# Tuning a minibinder against Mini-ribonuclease 3

The target is Mini-ribonuclease 3 from Eubacteriales: MELVQMKPLALAFVGDCVYELYIRNYLITERFRDVNELHRKSVFFVKAKAQSYILHELEAELQEEERNIVRRGRNAHPHTVPKNADVADYRLATAYETLIGYLYLAGDRERLAYILERSVAIGSLRNE

The starting binder has 90 residues: SLEELRREIDRAERELESGERTKAVIQLGRLSRRAARRFRRRLREMGLKVVVVLAGRFVAIKAKRLDEESRREIRAVFRLLREVLEEAAQ

The two are predicted to dock like this:
């Protein structure tokens, strides 16, 4: 399968799962109290505003190919956004998931690990 | 290099203690699974108010309020961080 020909939303479909699995695994290693707390903490990292913040902080570190993937993901227009939602956050969150999906499917395990680890470091310091 | 990392660690500690910055992210390099587990355990045992997380090769630190307790915690965290680095360098 030619990854450069895969639609950004399909890449984001994969990236959403990859990132959430990574976050859930990370939270288990930090502290485990009960499933409700684990769920609340996972939402802190995976909600659109958090993914948008993380991608924004990552942009200077992205390679040219990764920036192109992010741009394609940001420009995908998959849905109607609720009236009070931040469209920019949704677009950047989609772009972030597109990047993660791309790296996962490309098989670049070292680069994916770097980006995910960096993402958790950035996200853990985010102010709500 | 290890020397550059040591300088970065020293700088980050000074800047956090002075309040010049409230957040730091430091790339340690990859710790063994055992070393990472020990590091996380020791952090939990400290009962810290400052935020410290180990995210793979990164340590992320945030001080919400800079008072004497936070400065003591920052110093303790950085002491532990240096211990972990020296052990990993063996």
């Amino acid at each position: 399968m030619e990854l450069v020909q895969m639609k950004p939303l399909a890449l984001a479909f994969v990236g959403d799962c990859v990132y959430e699995l990574y976050i859930r695994n990370y939270l288990i290693t930090e502290r485990f109290r009960d499933v409700n707390e684990l769920h609340r903490k996972s939402v802190f990292f995976v909600k659109a505003k958090a993914q948008s913040y993380i991608l924004h902080e990552l942009e200077a570190e992205l390679q040219e190919e990764e920036r192109n993937i992010v741009r394609r993901g940001r420009n995908a227009h998959p849905h109607t956004v609720p009236k009070n939602a931040d469209v920019a956050d949704y677009r950047l969150a989609t772009a972030y998931e597109t990047l993660i999906g791309y790296l996962y499917l490309a098989g670049d395990r070292e680069r994916l690990a770097y980006i995910l680890e960096r993402s958790v470091a950035i996200g853990s310091l985010r102010n709500e | 290099s290890l020397e550059e990392l040591r300088r970065e660690i020293d700088r980050a500690e000074r800047e956090l203690e002075s309040g010049e910055r409230t957040k730091a992210v430091i790339q340690l390099g990859r710790l063994s699974r055992r070393a990472a587990r020990r590091f996380r355990r020791r952090l939990r045992e400290m009962g810290l108010k400052v935020v410290v997380v180990l995210a793979g090769r990164f340590v992320a630190i945030k001080a919400k309020r800079l008072d004497e307790e936070s400065r003591r915690e920052i110093r303790a965290v950085f002491r532990l961080l240096r211990e972990v680095l020296e052990e990993a360098a063996q």

The site is mostly helical. Along its main stretch, the target presents acidic E110 and E117, aromatic Y114, basic R118 and a nonpolar patch of V120, A121, I122 and L125. Target Y26 and E30 contribute from earlier in the chain.

The structures here, and every verdict on whether binding rises, falls or holds, are computed rather than measured. Each variant is compared with the parent sequence, meaning the best design so far. Substitutions are always in the binder, and target residues are labelled as such.

## 1. R44E+F58I

Problem: True or false: relative to the starting sequence, R44E+F58I is predicted to favor binding.

Solution: False; it is predicted to disfavor binding strongly. In the parent, F58 on strand 3 lies against target Y114, E117, R118 and A121, while R44 on helix 2 grazes target E30. The variant has no reliable placement. Losing the ring or bringing like charges together could be responsible.

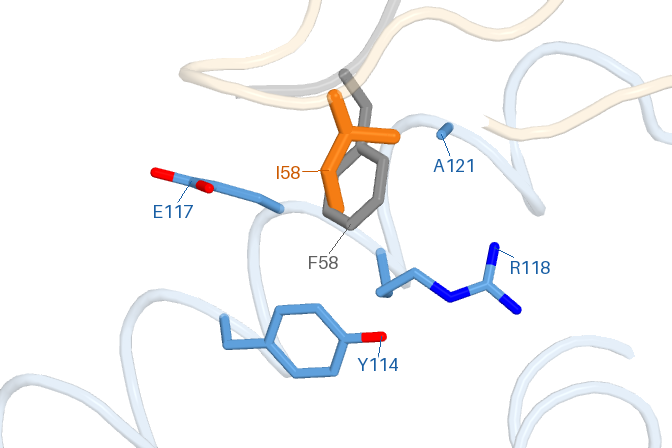
F58I beside target Y114, E117, R118 and A121, with the old side chain gray, the new one orange and target residues blue. Dashes in these pictures mark polar contacts in a single prediction; the text goes by what most predictions agree on, which may be fewer bonds.

## 2. Q27E+V51K

Problem: Should Q27E+V51K be avoided?

Solution: No, it boosts predicted binding and becomes the parent sequence. On strand 2, V51 has no lasting contact, whereas the longer lysine donates a hydrogen bond to the backbone of target S124. Position 27 on strand 1 only brushes target Y114, before and after. This comparison cannot divide the credit.

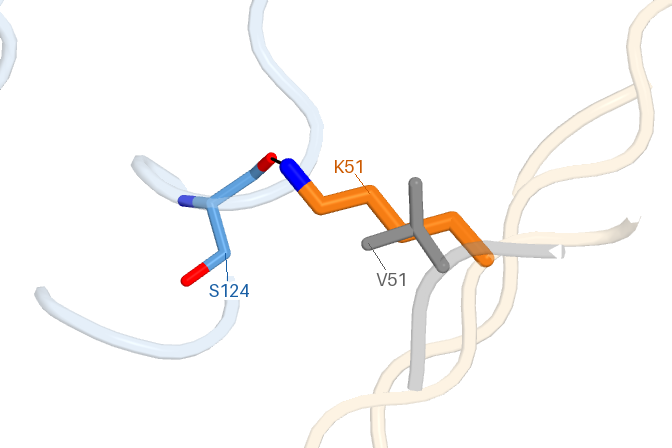
V51K beside target S124.

## 3. E27Q

Problem: Is the E27Q variant expected to bind more tightly or more loosely than its parent?

Solution: Much more loosely, in the model. Q27 hydrogen-bonds to target R118 and touches target L125, and binder V25 and R30 gain contacts too. However, binder K23 loses its hold on target Y53 and L125. With K51 present, E27 evidently matters, perhaps by favoring the arrangement that keeps K23 engaged.

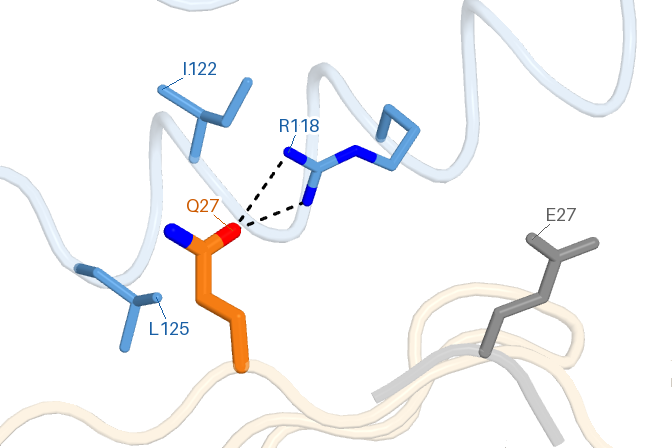
E27Q near target R118, I122 and L125, with the parent superimposed on the variant's pose.

## 4. R57Q+K62R

Problem: True or false: R57Q+K62R improves predicted binding.

Solution: False; predicted binding falls sharply, and no dependable complex emerges. The parent's loop residue R57 forms salt bridges with target E110 and E117, while K62 on strand 3 hydrogen-bonds to target L125's backbone and N127. Neutral glutamine cannot make those bridges, a plausible cause, though K62R may contribute.

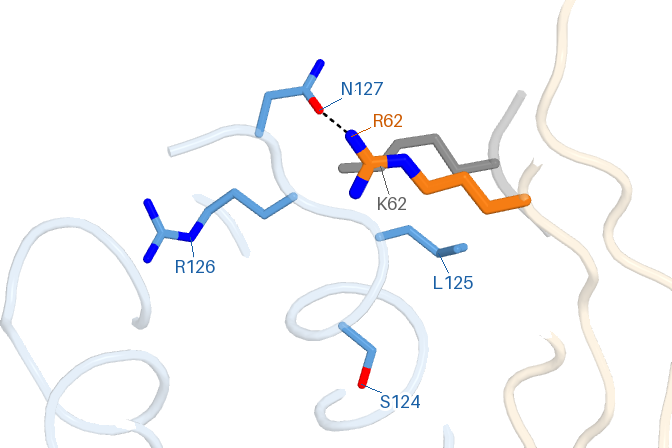
K62R beside target S124, L125, R126 and N127.

## 5. A24S+R57N

Problem: Is A24S+R57N a pair to avoid?

Solution: Yes, computed binding drops steeply, leaving the binder's position uncertain. A24 on strand 1 only skims target L125, but R57 rests on target Y114 besides making its salt bridges. Short, uncharged asparagine probably suits this acidic patch poorly, although its effect is not isolated.

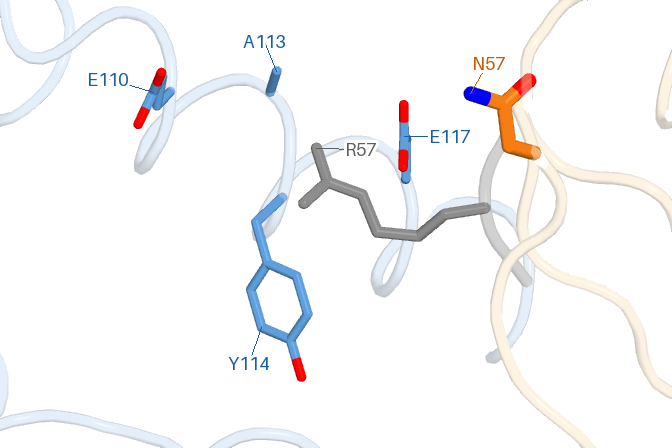
R57N beside target E110, A113, Y114 and E117.

## 6. V25E+E27Q

Problem: Does V25E+E27Q tighten or loosen modelled binding?

Solution: It loosens modelled binding greatly. V25 on strand 1 sits against target R118 and A121, whereas glutamate merely grazes target L125 and N127. Q27 again bonds to target R118, and binder K23 again lets go. Since E27Q is very costly alone, the share due to V25E is unclear.

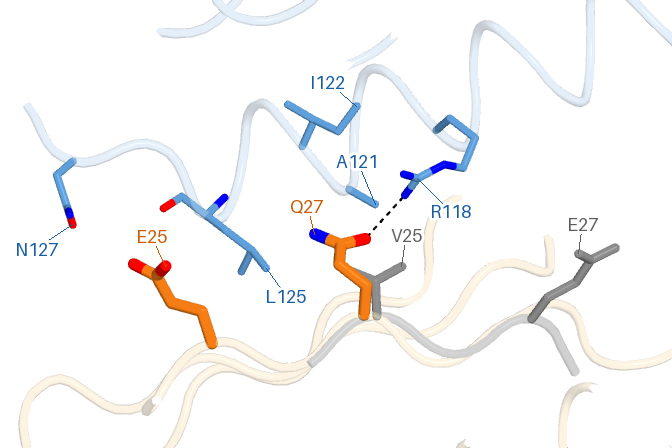
V25E+E27Q near target R118, A121, L125 and N127, with the parent superimposed on the variant's pose.

## 7. R30Q+F58Y

Problem: True or false: R30Q+F58Y is expected to strengthen binding.

Solution: False; expected binding is far weaker, with no trustworthy pose. Glutamine removes the charge that pairs loop residue R30 with target E117. Tyrosine adds a hydroxyl to the ring nestled among target Y114, E117, R118 and A121. Either change might unsettle the interface.

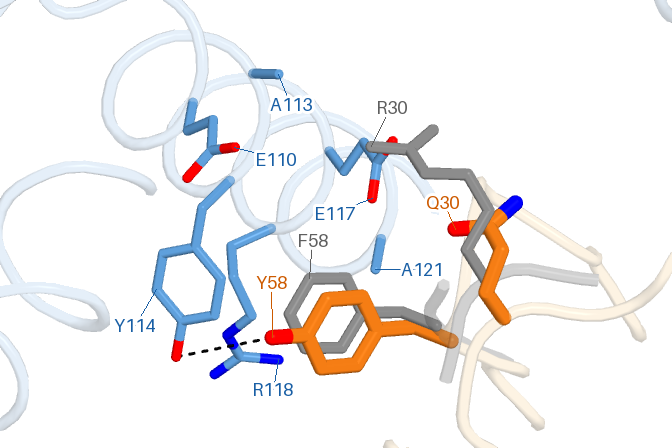
R30Q+F58Y beside target E110, Y114, E117, R118 and A121.

## 8. R30P

Problem: Should a designer steer clear of R30P?

Solution: Yes, predicted binding falls a long way, and the binder cannot be placed with confidence. Proline cannot replace arginine's salt bridge to target E117, and it also restricts the backbone. The damage could therefore come from lost charge, a distorted loop or both.

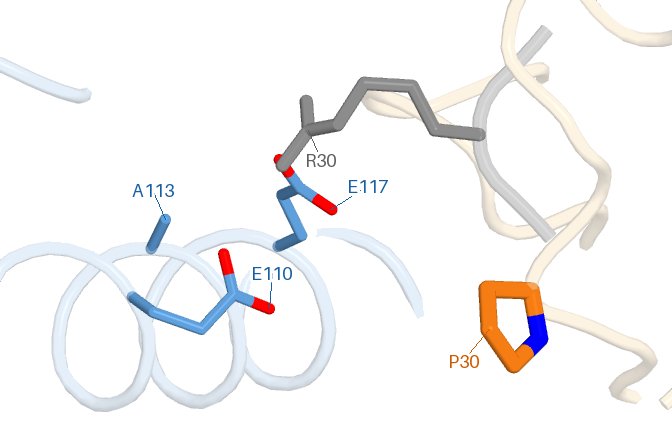
R30P near target E110, A113 and E117, with the variant superimposed on the parent's pose.

## 9. A12V+A24V

Problem: Is A12V+A24V predicted to bind more tightly or more loosely than its parent?

Solution: More tightly, by prediction, so both substitutions carry forward. Position 12 on helix 1 has no persistent target contact, and position 24 still just brushes target L125. The contacts do not explain the gain, though the larger side chains might improve the binder's own packing.

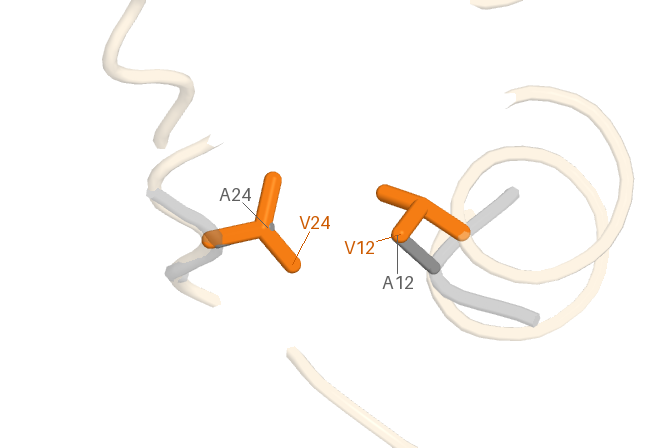
A12V+A24V, with no target residue close enough to draw.

## 10. A55N+K62F

Problem: True or false: A55N+K62F favors binding in the model.

Solution: False; modelled binding suffers badly, and no clear docking arrangement remains. Small A55 on strand 2 fits against target V120 and A121, where asparagine may be too bulky and polar. Phenylalanine, meanwhile, cannot reproduce K62's hydrogen bonds to target L125 and N127. Both are plausible liabilities.

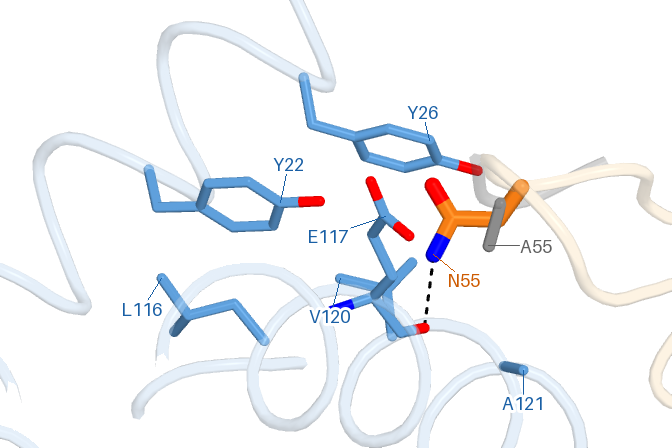
A55N beside target Y22, Y26, L116, E117, V120 and A121.

## 11. R40E+F58L

Problem: Should R40E+F58L be avoided?

Solution: Yes, it brings a large predicted drop in binding. Reversing R40's charge on helix 2 removes its salt bridge to target E30. Leucine at 58 keeps contact with target E117 and R118 but loses target Y114 and A121. Binder V25 and A55 also shed packing, so the disruption extends beyond the substituted positions.

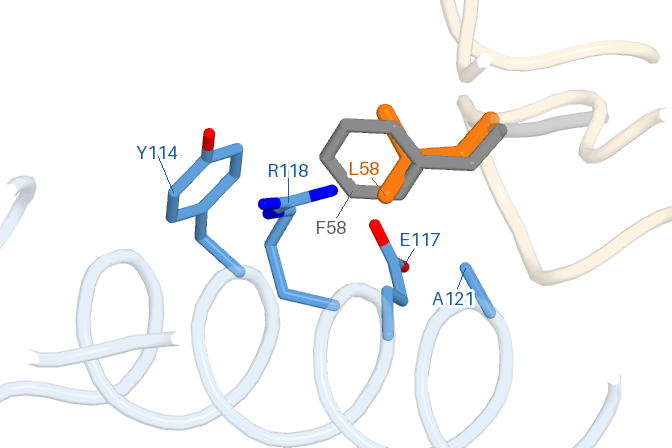
F58L beside target Y114, E117, R118 and A121.

## 12. R30P+K51F

Problem: Would R30P+K51F give tighter or looser computed binding?

Solution: Far looser computed binding, without a credible pose. The new side chains can supply neither R30's salt bridge to target E117 nor K51's hydrogen bond to target S124. R30P is already very damaging alone, so this says little about phenylalanine at 51.

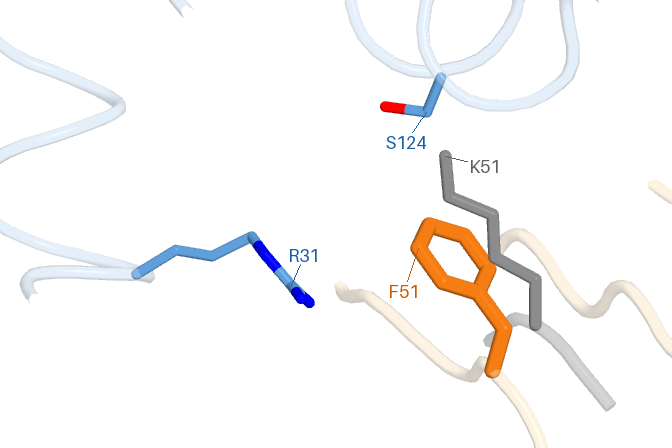
K51F beside target R31 and S124.

## 13. F58R

Problem: True or false: F58R raises predicted affinity.

Solution: False; predicted affinity plunges, and the binder's placement is unresolved. Although target E117 offers a potential charge partner, target R118 is also close. A flexible, charged arginine is probably a poor replacement for the flat, nonpolar ring that spans target Y114 to A121.

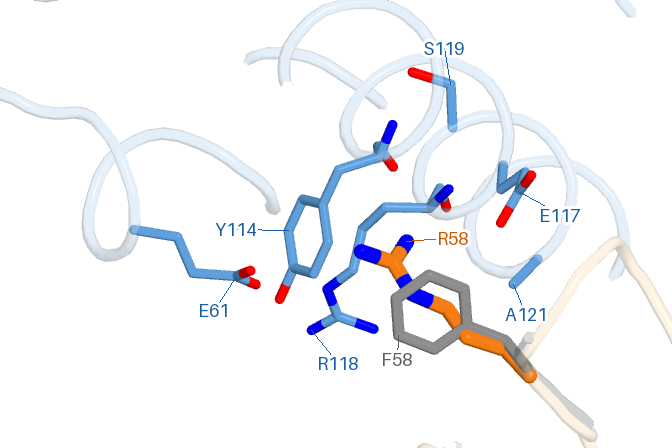
F58R near target Y114, E117, R118 and A121, with the variant superimposed on the parent's pose.

## 14. V25I

Problem: Is V25I a substitution to avoid?

Solution: No, it improves predicted binding and joins the parent sequence. Valine touches target R118 and A121, while isoleucine reaches target A121, I122 and L125. The extra carbon apparently lets the side chain settle onto a more uniformly hydrophobic surface.

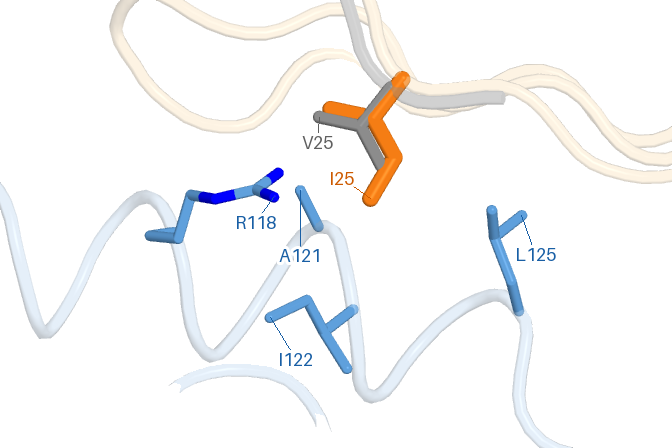
V25I beside target R118, A121, I122 and L125.

## 15. I25E+K62R

Problem: Should we expect I25E+K62R to bind more tightly or more loosely?

Solution: We should expect much looser binding. E25 gains a salt bridge with target R118 but gives up isoleucine's nonpolar packing. R62 preserves the hydrogen bonds to target L125 and N127 and adds packing against that leucine. This points toward position 25, without proving it: an ion pair may not repay the lost hydrophobic contact.

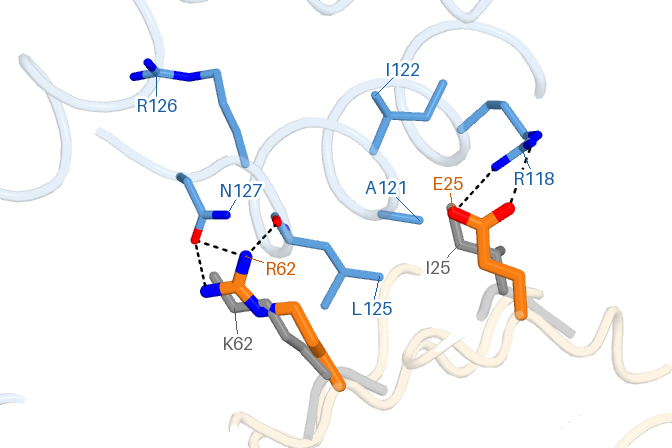
I25E+K62R beside target R118, A121, I122, L125 and N127.

## 16. F58I

Problem: True or false: F58I on its own is predicted to favor binding.

Solution: False; the predicted penalty is large. Like leucine, isoleucine retains target E117 and R118 but misses target Y114 and A121. Binder R57 also loses its backbone hydrogen bond to target E117, and binder A55 slips off target A121. Hydrophobicity alone seems insufficient without the ring's reach and shape.

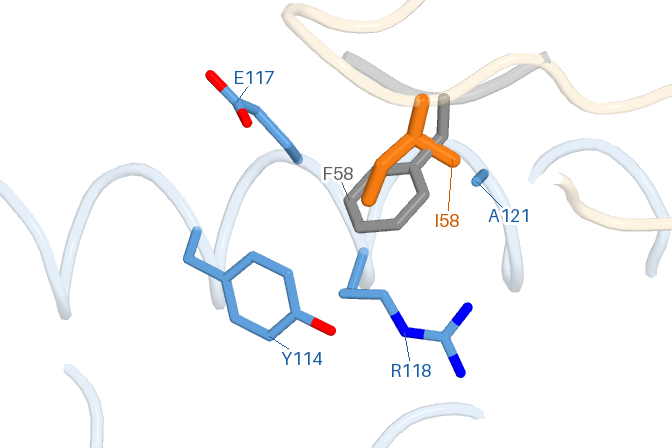
F58I beside target Y114, E117, R118 and A121.

## 17. V24A+V53I

Problem: Should V24A+V53I be avoided?

Solution: Not necessarily; it is predicted to be about neutral, and the parent stays. Position 24 still skims target L125, and position 53 on strand 2 still rests against target S124. Tolerance of A24 hints that V12 drove the gain in variant 9, unless I53 is masking a loss.

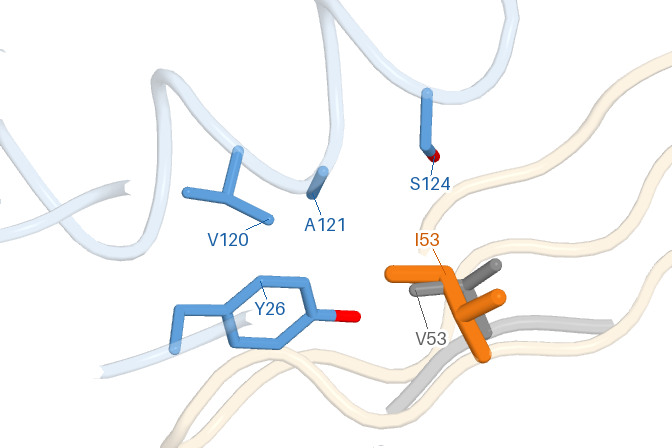
V53I beside target Y26, V120, A121 and S124.

## 18. L54A

Problem: Does L54A make predicted binding tighter or looser?

Solution: Predicted binding is looser, so leucine stays. The backbone of L54 on strand 2 hydrogen-bonds to target Y26, whereas alanine hardly reaches that residue. Alanine has the same backbone groups, so the leucine side chain presumably helps hold the strand in position.

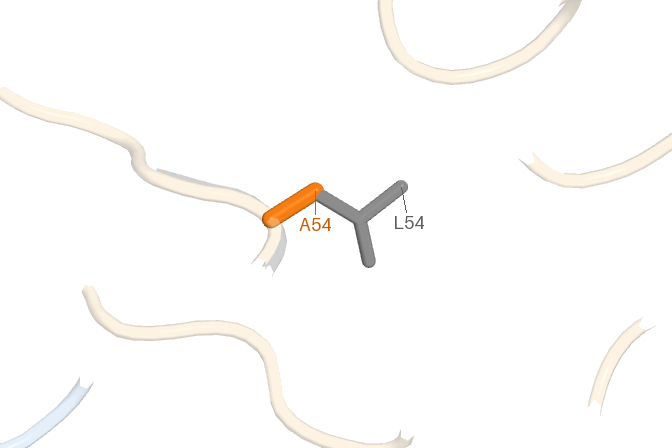
L54A, with no target residue close enough to draw.

## What this target wants

The best design is variant 14, which carries A12V+A24V+V25I+Q27E+V51K. It is predicted to bind far better than the start, with a confidently modelled interface.

Its sequence is: SLEELRREIDRVERELESGERTKVIIELGRLSRRAARRFRRRLREMGLKVKVVLAGRFVAIKAKRLDEESRREIRAVFRLLREVLEEAAQ

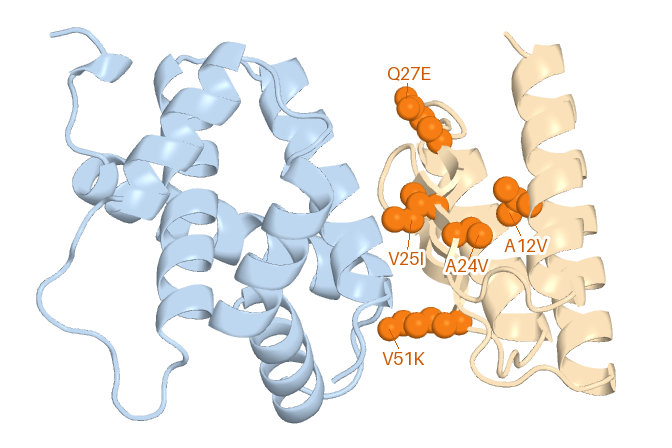
The whole final complex, with the target pale blue, the binder pale orange and side chains that differ from the start as orange spheres.

The predictions favor a closely fitted nonpolar center: phenylalanine at 58 across target Y114 to A121, isoleucine at 25 on target A121, I122 and L125, and the small alanines retained at 55 and 60. Leucine at 54 appears to support the backbone bond to target Y26.

Around that center, the favored design uses positive side chains. R30 and R57 meet the target's acidic E110/E117 patch, R40 pairs with target E30, and K23, K51 and K62 hydrogen-bond to the target backbone at S124 or L125. E27 is preferred over glutamine despite little direct contact, and V12 with V24 helps for reasons the interface does not reveal.

The predictions argue against isoleucine or arginine at 58, proline at 30 and alanine at 54. On the weaker evidence of paired substitutions, they also discourage neutralizing R57, reversing R40's charge, and putting glutamate at 25 or asparagine at 55.